# Side-chain edits in a minibinder against a Clostridium monooxygenase family protein

The target was an antibiotic biosynthesis monooxygenase family protein from Clostridium, and the sequence used may represent one domain of it.

Target sequence: MFVVIVKNKVKVEGKEEYIDVSRKFASDMTKVDGCIDAKVLVSNQEEDVVLNYELWESEEVFKKYDGSVFLKYKPELREYFIGNITETFEV

The binder was a helical minibinder of 84 residues.

Starting design: SSAEERLERLLERVVNTVEDDPEEAEEAMEEAEELVRGAEDPKELLPILKEYLAKLYHLGDGANEEIDKAMDRIHSLSERIKSQ

A model of the two together, with the target as the first chain:
């Protein structure tokens, strides 16, 4: 299995709205073929950080995914977004 | 088809230049958009648009503005075709 963690930095004044949209994003991600699970993780150490966790069947399956769920939510996510770093892991 | 092959070459130019030569990527993207708008059977181009959308989505680490714009434009073309 393959894990994708996206560490998002967000404008604090819009964090709650960002989290709300991210949860809708994660819910839709669980419907994507080969995506086993998706969650929003809210940092208790960094007030401007919200993580998206995704569990995929494999890296190959992840690499074939076209980002269509992200594009659906992108306008709302970008409103308070500052930047991110993506890390991937074998499980 | 000839349209499919031309679109693939144009979008490959976008992927190859979007990070380091945004003017070249813009030129290639404009040509790709014109090709799709003038196609006799634009629905046949949807698989290519999907393939290159995926390549852009997985390109780089984080929110590169030029990649972001290119993804929006390919997505817009796809949605327009689907709505016909």
């Amino acid at each position: 299995m393959f894990v994708v963690i996206v560490k998002n930095k967000v404008k604090v004044e819009g964090k709650e709205e960002y989290i709300d949209v991210s949860r809708k994003f994660a819910s839709d991600m669980t419907k994507v073929d080969g995506c086993i699970d998706a969650k929003v993780l809210v940092s208790n150490q960094e007030e401007d950080v919200v993580l998206n966790y995704e569990l995929w069947e494999s890296e190959e399956v992840f690499k074939k995914y076209d980002g269509s769920v992200f594009l659906k939510y992108k306008p709302e996510l970008r409103e308070y977004f500052i930047g991110n770093i993506t890390e991937t892991f074998e499980v | 088809s000839s349209a499919e092959e031309r679109l693939e070459r144009l979008l490959e130019r976008v992927v190859n230049t979007v990070e380091d030569d945004p003017e070249e990527a813009e030129e290639a993207m404009e040509e790709a958009e014109e090709l799709v708008r003038g196609a006799e059977d634009p629905k046949e181009l949807l698989p290519i648009l999907k393939e290159y959308l995926a390549k852009l989505y997985h390109l780089g680490d984080g929110a590169n503005e030029e990649i972001d714009k290119a993804m929006d434009r390919i997505h817009s073309l796809s949605e327009r075709i689907k709505s016909q």

The site on the target comprised helical residues (F62, K63, K64, S68, F70, L71, K74 and R78), loop residues (Y65, D66, G67 and F81) and the strand residues N84 and T86. The starting binder met the target through helix 3, helix 4 and the loop joining them. All structures and outcomes described here are model predictions, and none was tested by experiment. A script chose the edits, and each step was built on the running best and compared with it.

## Step 1: Y57→F and M71→F

With Y57→F in helix 3 and M71→F in helix 4, the design came out behind in the prediction and was dropped. Binder Y57 had lain against target Y65, D66, G67 and F70, and binder M71 against target L71. The edits removed a hydroxyl and exchanged a flexible chain for a rigid ring. The variant could not be placed reliably on the target, so its contacts offered no explanation.

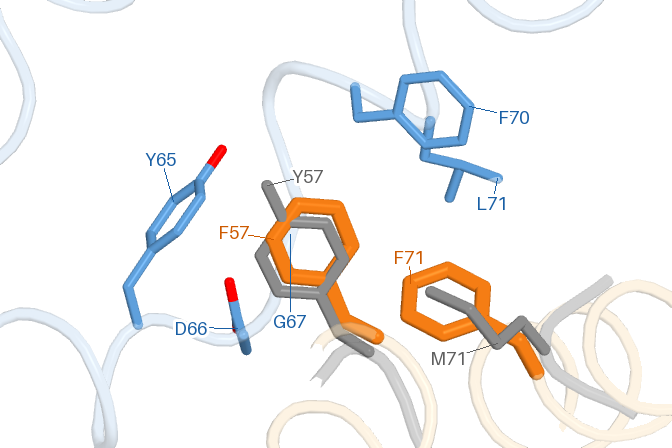
Y57→F and M71→F near target Y65, D66, G67, F70 and L71, with old side chains in gray, new ones in orange and target residues in blue. The close-ups each come from a single predicted structure, whose polar contacts are dashed; the description keeps to bonds found in a majority of the models.

## Step 2: E12→D and L59→K

E12→D in helix 1 and L59→K in helix 3 left predicted affinity about the same. Neither position touched the target consistently before or after, which probably explains why a shorter acid and a new positive charge were tolerated. The starting design remained the running best.

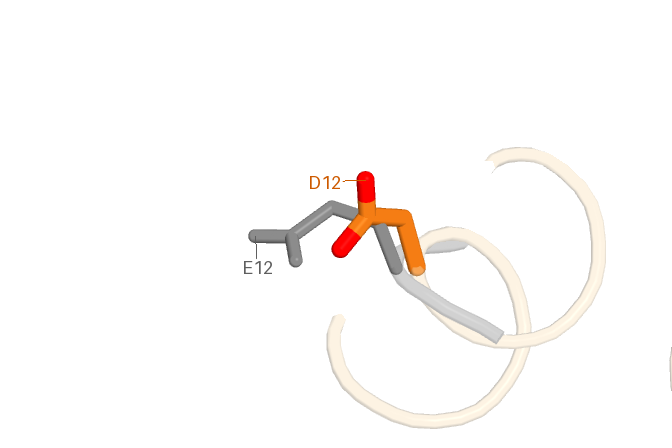
E12→D, with no target residue near enough to be drawn.

## Step 3: Y57→F

Y57→F alone made little difference to computed binding and was not kept. The phenylalanine retained the tyrosine's contacts with target Y65, D66, G67 and F70, and binder L53 gained contact with target D66. The hydroxyl therefore appeared dispensable, which pointed to M71→F, alone or in combination, as the likely problem in step 1.

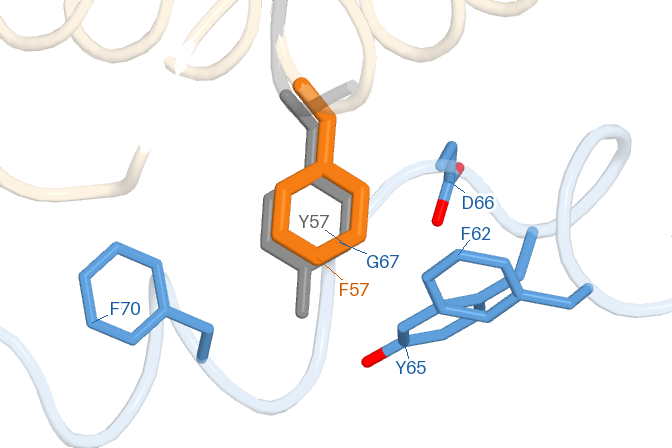
Y57→F beside target F62, Y65, D66, G67 and F70.

## Step 4: K69→E

The charge reversal K69→E in helix 4 came out level in the prediction. Neither side chain had a lasting contact with the target, so the charge here seemed to matter little. K69 was retained.

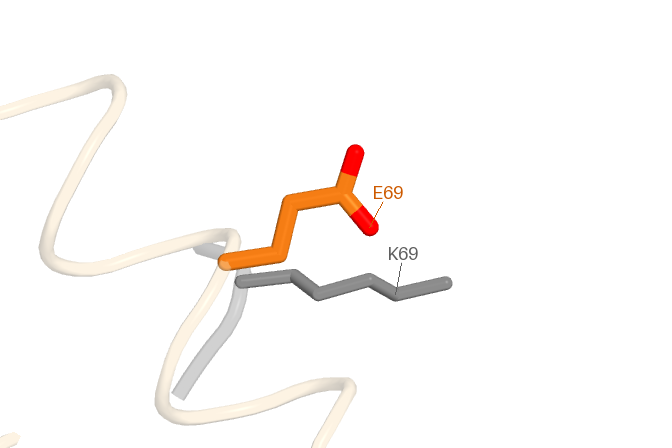
K69→E, with no target residue within drawing range.

## Step 5: D61→N and D72→N

Computed binding went up with D61→N in the loop and D72→N in helix 4, and this design became the running best. Binder residue 61 only grazed target N84 and T86 in either form. Residue 72 gave up its salt bridge to target K74 and just brushed L71 and K74.

Nearby, binder D68 lost its salt bridge and backbone hydrogen bond to K74, while binder E65 gained packing and a salt bridge with target R78. Binder L53 moved its contact from target L71 to D66. Removing the two negative charges evidently rearranged the interface, but the gain could not be assigned to either edit.

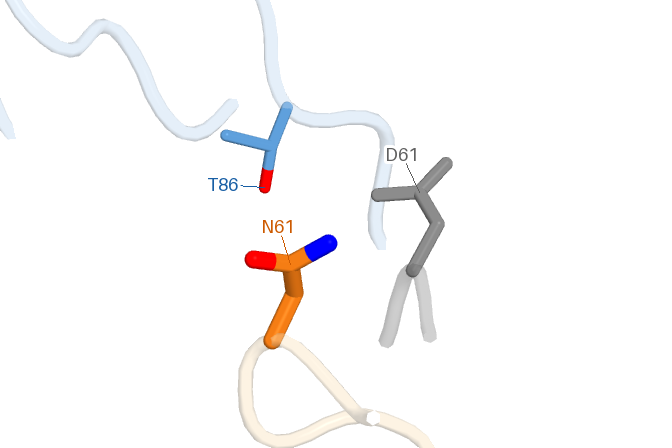
D61→N near target T86, with the old binder laid onto the new pose.

## Step 6: N61→R

Predicted affinity was essentially unchanged by N61→R, so N61 stayed. The long arginine reached target F62 and T86, and a backbone hydrogen bond formed with N84, while binder E65 stopped packing against R78. The added contacts brought no net benefit, perhaps because ordering a flexible side chain has its own cost.

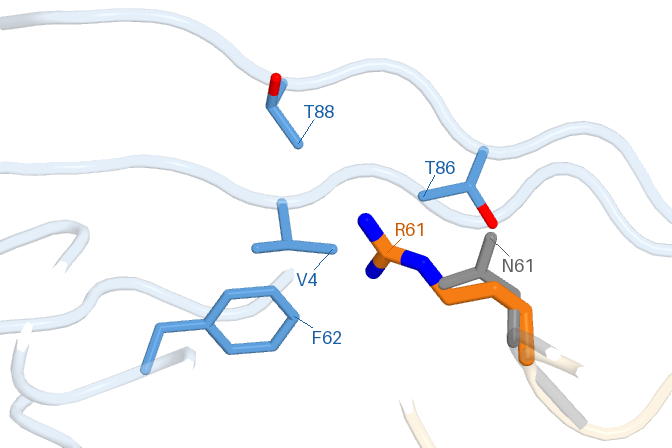
R61 in place of N61, among target V4, F62, T86 and T88.

## Step 7: G62→Q and D68→R

The variant carrying G62→Q in the loop and D68→R in helix 4 was predicted to bind more weakly and was discarded. Binder Q62 packed against target F70, which the glycine had only skimmed. R68 kept the aspartate's contact with K74 but lost F70 and brought a positive charge close to target R78, and binder E65 no longer packed on R78. Repulsion was a plausible cause, although losing glycine's backbone freedom could also have contributed.

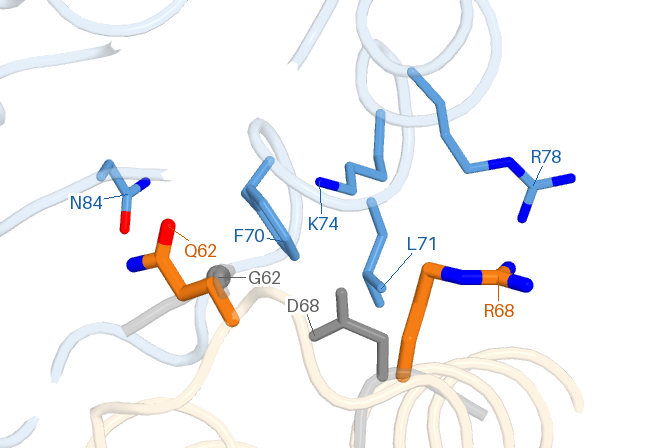
D68→R and G62→Q near target F70, L71, K74, R78 and N84.

## Step 8: Y57→H and E65→A

Predicted affinity decreased with Y57→H and E65→A, and neither edit was carried forward. Histidine touched the same target residues as tyrosine, though with a smaller, more polar ring. In helix 4, alanine removed the salt bridges from binder E65 to target K74 and R78 and made no lasting contact itself, while binder D68 regained its bridge to K74. The lost charge pairing was the more visible change, but the edits were not separated.

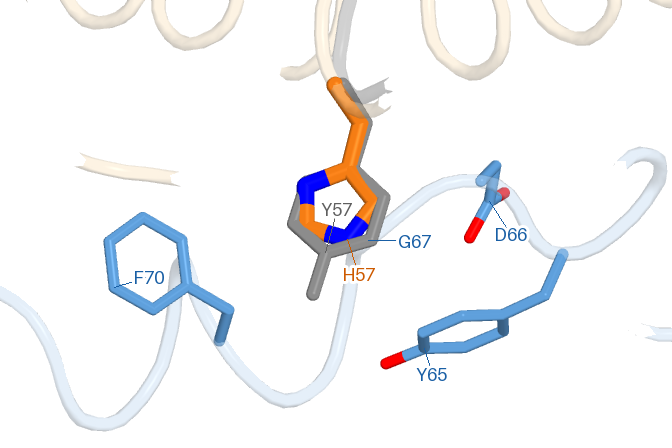
Y57→H against target Y65, D66, G67 and F70.

## Step 9: A63→N

The loop edit A63→N came out ahead in the prediction and entered the running best. Alanine had scarcely reached target N84, whereas asparagine hydrogen-bonded to both its backbone and its side chain. A compact amide can donate and accept hydrogen bonds, which probably suited this strand residue. Binder D68 also recovered its salt bridge to K74, while E65 lost its packing on R78.

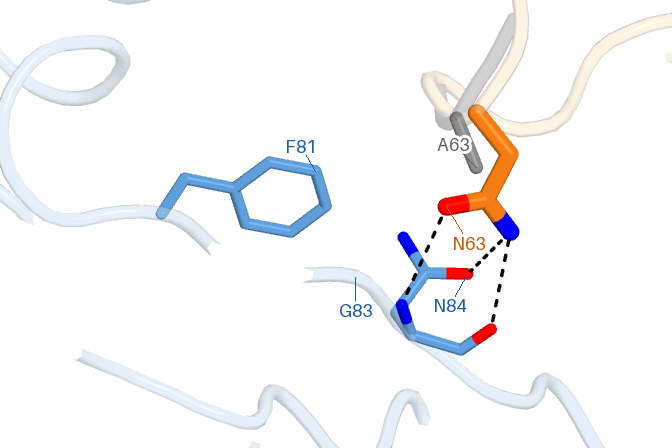
A63→N beside target F81, G83 and N84.

## Step 10: N72→E

With N72→E, the binder was predicted to bind more tightly, and the edit was kept. Asparagine had made only a glancing contact with target L71. Glutamate formed a salt bridge with target K74, restoring the original charge on a longer side chain, while binder Y57 lost contact with D66. The bridge may have supplied the gain in this background, though that did not establish a general need for an acid here.

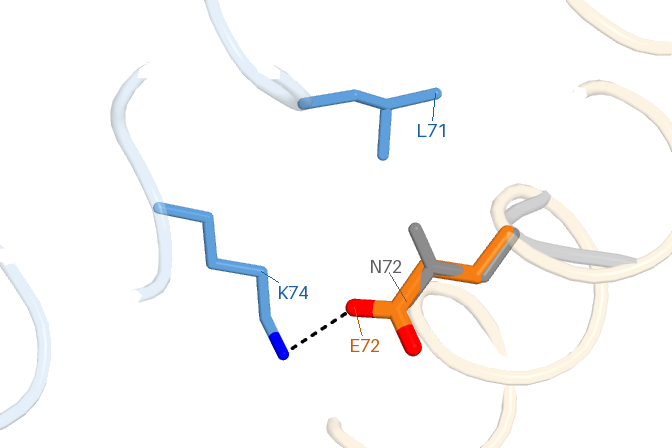
N72→E next to target L71 and K74.

## Step 11: E26→D and N64→F

E26→D in helix 2 and N64→F in the loop lowered computed binding and were dropped. Residue 26 stayed clear of the target. Binder N64 had made no consistent contact, the phenylalanine merely grazed target R78, and binder Y57 regained D66. These contacts did not explain the decline.

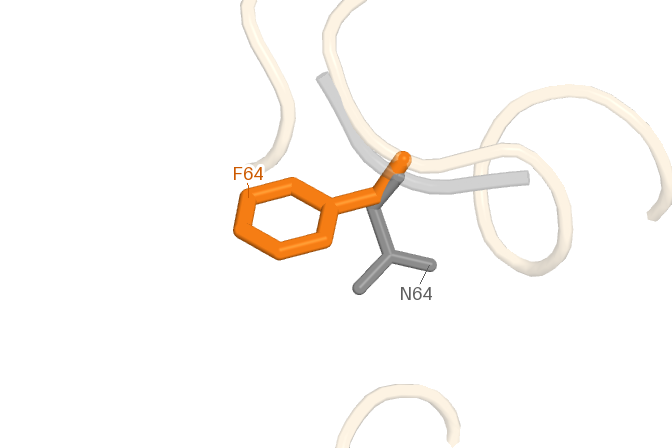
N64→F, with no target residue close enough to be shown.

## Step 12: L53→V and N63→L

Predicted affinity decreased sharply with L53→V in helix 3 and N63→L in the loop, leaving the running best unchanged. Valine still touched target D66. Leucine packed against target F81 but could not reproduce the asparagine's hydrogen bonding to N84. Binder N61 also lost its backbone hydrogen bond to N84, and binder K50 lost its packing and salt bridge with D66.

New contacts from binder A54 to K64, Y57 to D66 and D68 to R78 did not compensate. A bulkier residue 63 may have displaced the loop, but valine, whose branching is less favorable in helices, could have shared responsibility.

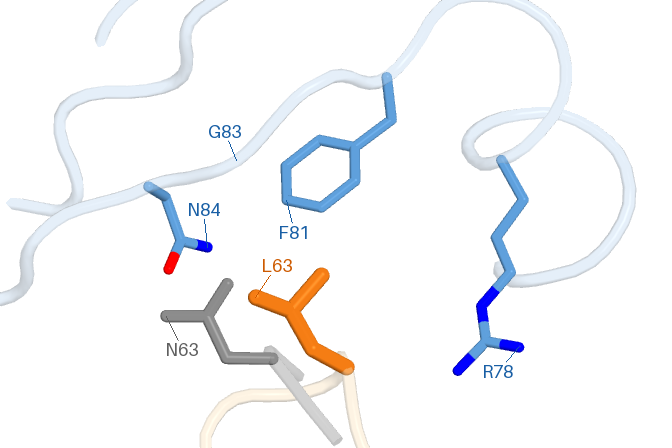
N63→L near target R78, F81, G83 and N84.

## Step 13: D68→F and H75→L

The helix 4 edits D68→F and H75→L came out far behind in the prediction and were discarded. Binder F68 still touched target K74 but lacked the aspartate's salt bridge and its contact with F70. L75 packed against target L71, as histidine had. Binder Y57 regained D66, but the loop lost the N61 backbone hydrogen bond and the N63 packing at target N84. Hydrophobic replacements seemed ill suited to this partly charged surface, although their separate effects were unknown.

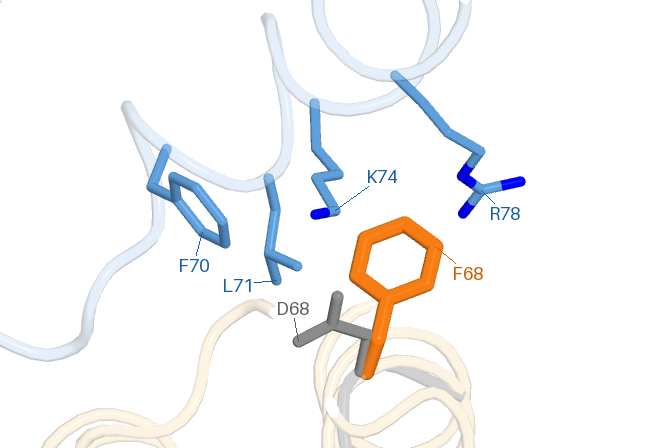
D68→F among target F70, L71, K74 and R78.

## Step 14: K50→R and N63→H

Computed binding went down steeply with K50→R in helix 3 and N63→H in the loop, and both were dropped. Arginine preserved the lysine's packing and salt bridge with target D66, and binder Y57 touched D66 again. Histidine still packed against and hydrogen-bonded to target N84, but the bond to that residue's backbone disappeared, as did binder N61's backbone bond to N84. As in step 12, a larger residue 63 may have disturbed the loop, though it was not tested alone.

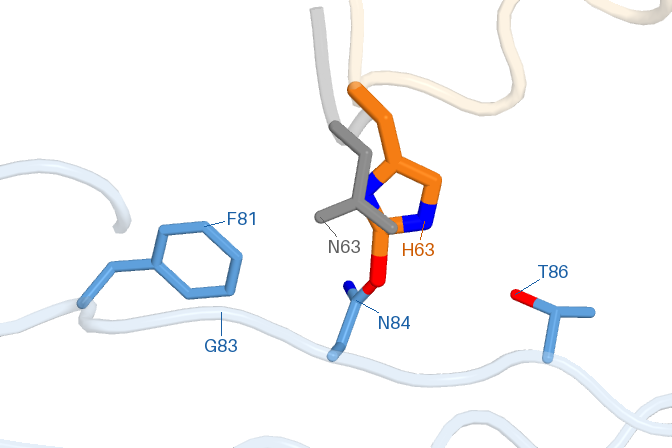
N63→H beside target F81, G83, N84 and T86.

## Step 15: N61→T and E72→Q

The design with N61→T and E72→Q was predicted to bind more weakly and was not kept. Threonine maintained the backbone hydrogen bond to target N84 and replaced packing on T86 with a hydrogen bond. Neutral glutamine lost the salt bridge to K74 and only brushed L71, while binder Y57 regained D66. The result echoed the advantage of glutamate over an amide in step 10, but a cost from threonine could not be excluded.

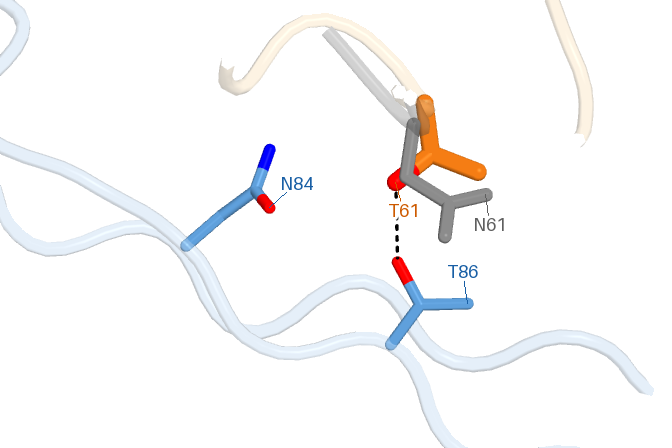
N61→T next to target N84 and T86.

## Step 16: L53→A and N63→A

Predicted affinity increased with L53→A and N63→A, giving a new running best. Binder A53 had only marginal contact with target D66, where leucine had packed. A63 gave up the hydrogen bonding to N84 and rested against target F81. Elsewhere, binder A54 met target K64, G62 formed a backbone hydrogen bond with R78, and D68 gained a salt bridge to R78.

Smaller side chains may have let helix 3 and the loop settle differently, although neither edit could be credited alone. The asparagine that had helped in step 9 was not required in this background.

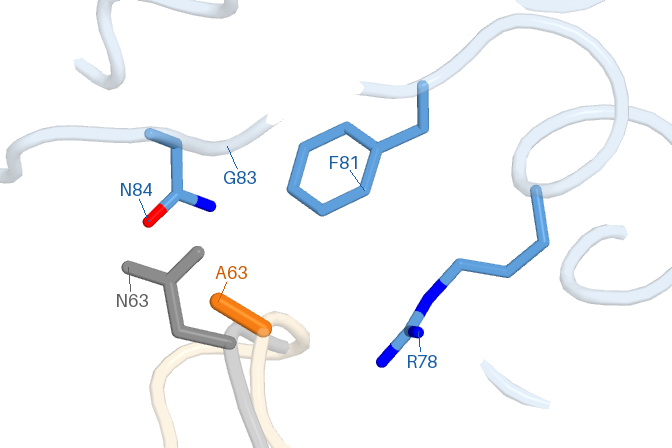
N63→A near target R78, F81, G83 and N84.

## Step 17: E65→R

E65→R came out behind in the prediction, so the glutamate was retained. Binder E65 had formed salt bridges with target K74 and R78. Arginine removed them and placed a like charge near R78. Together with step 8, this suggested that position 65 benefited from an acid facing the basic patch.

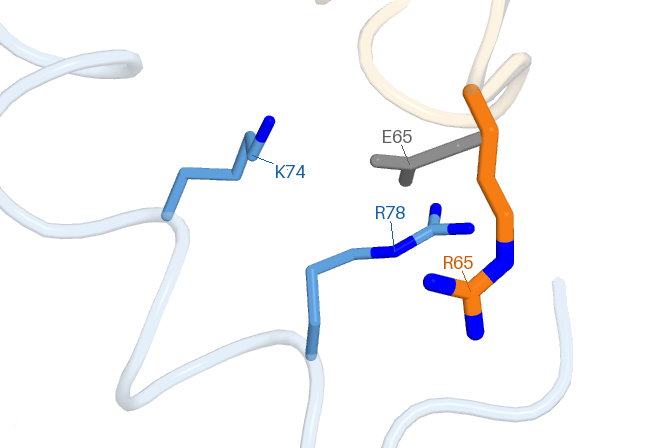
E65→R opposite target K74 and R78.

## Step 18: E72→R

With E72→R, the binder was predicted to bind much more weakly, and the edit was dropped. Arginine still packed against target L71 but could not pair with K74. Binder D68 took up a salt bridge with K74, and the G62 backbone hydrogen bond switched from R78 to K74. The loop also lost the N61 bond to N84 and the A63 contact with F81. A long positive side chain beside K74 probably unsettled the interface well beyond its own position.

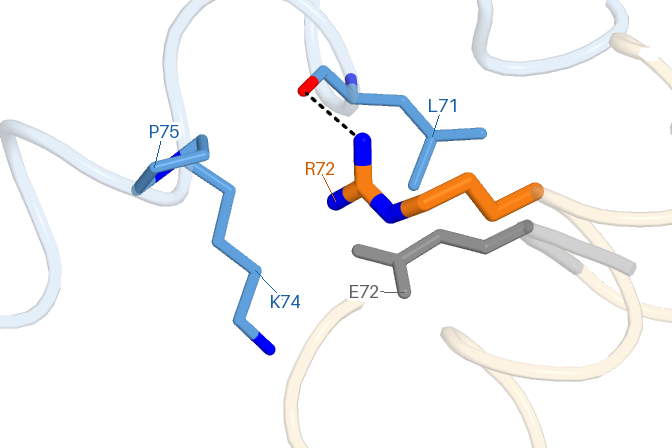
E72→R beside target L71, K74 and P75.

## Step 19: E72→A

Computed binding held roughly steady with E72→A, and E72 stayed in the running best. Alanine lost the salt bridge to target K74 and hardly reached L71. Binder D68 paired with K74 instead, while target R78 lost its bonds to binder G62, E65 and D68. The contacts did not fully explain this tolerance. The E72 bridge appeared dispensable in this background, suggesting that step 18 reflected the arginine's charge or bulk more than the missing acid.

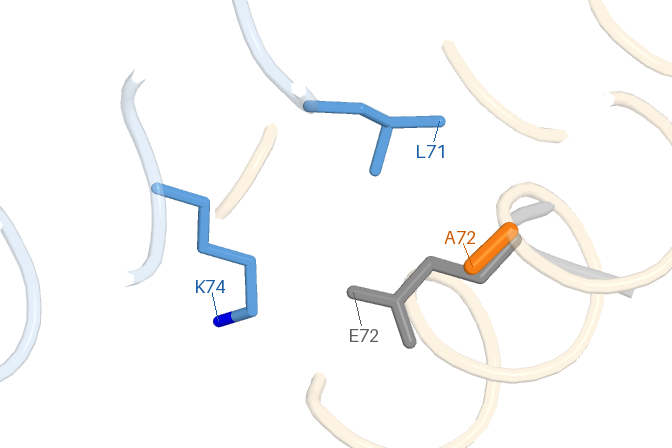
E72→A next to target L71 and K74.

## The overall best design

The design from step 16 was the overall best. It came out far ahead of the starting design in the prediction, and its interface was modelled with confidence. Its net edits were L53→A, D61→N and D72→E, since position 63 had returned to alanine.

Final design: SSAEERLERLLERVVNTVEDDPEEAEEAMEEAEELVRGAEDPKELLPILKEYAAKLYHLGNGANEEIDKAMERIHSLSERIKSQ

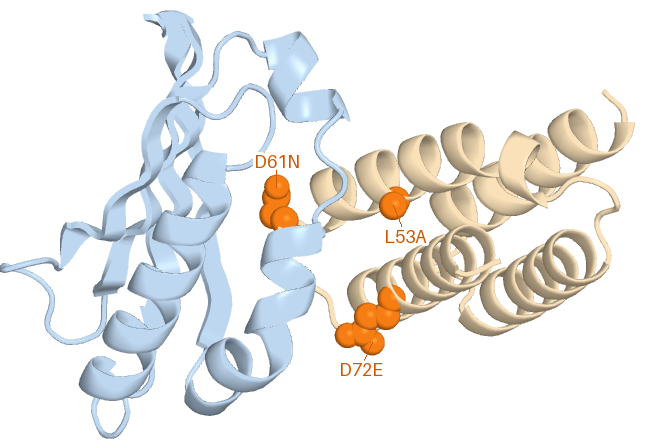
The final complex, with the target in pale blue, the binder in pale orange and side chains differing from the start as orange spheres.

## What the predictions favor at this site

On binder helix 3, the modelled interface used a positive K50 against target D66, a small A54 against K64, and an aromatic residue 57 against Y65, G67 and F70, where tyrosine and phenylalanine performed alike. Binder H58, which was never varied, hydrogen-bonded to the backbone of target F62, K63 and Y65. Alanine at 53 was favored as part of a paired edit.

In the binder loop, the predictions favored a compact residue 63, either alanine against target F81 or asparagine against N84. Binder N61 and G62 contributed backbone hydrogen bonds to target N84 and R78, respectively, and position 61 also tolerated arginine.

On helix 4, the predictions favored acids facing target K74 and R78, most clearly at binder position 65, with D68 in support and either glutamate or alanine at 72. Binder M71 and H75 covered target L71, and H75 also hydrogen-bonded to the D66 backbone.

The clearest thing to avoid was arginine at binder position 65 or 72. Arginine or phenylalanine at 68, leucine or histidine at 63, and phenylalanine at 64 or 71 also accompanied weaker predicted binding, though only in paired edits.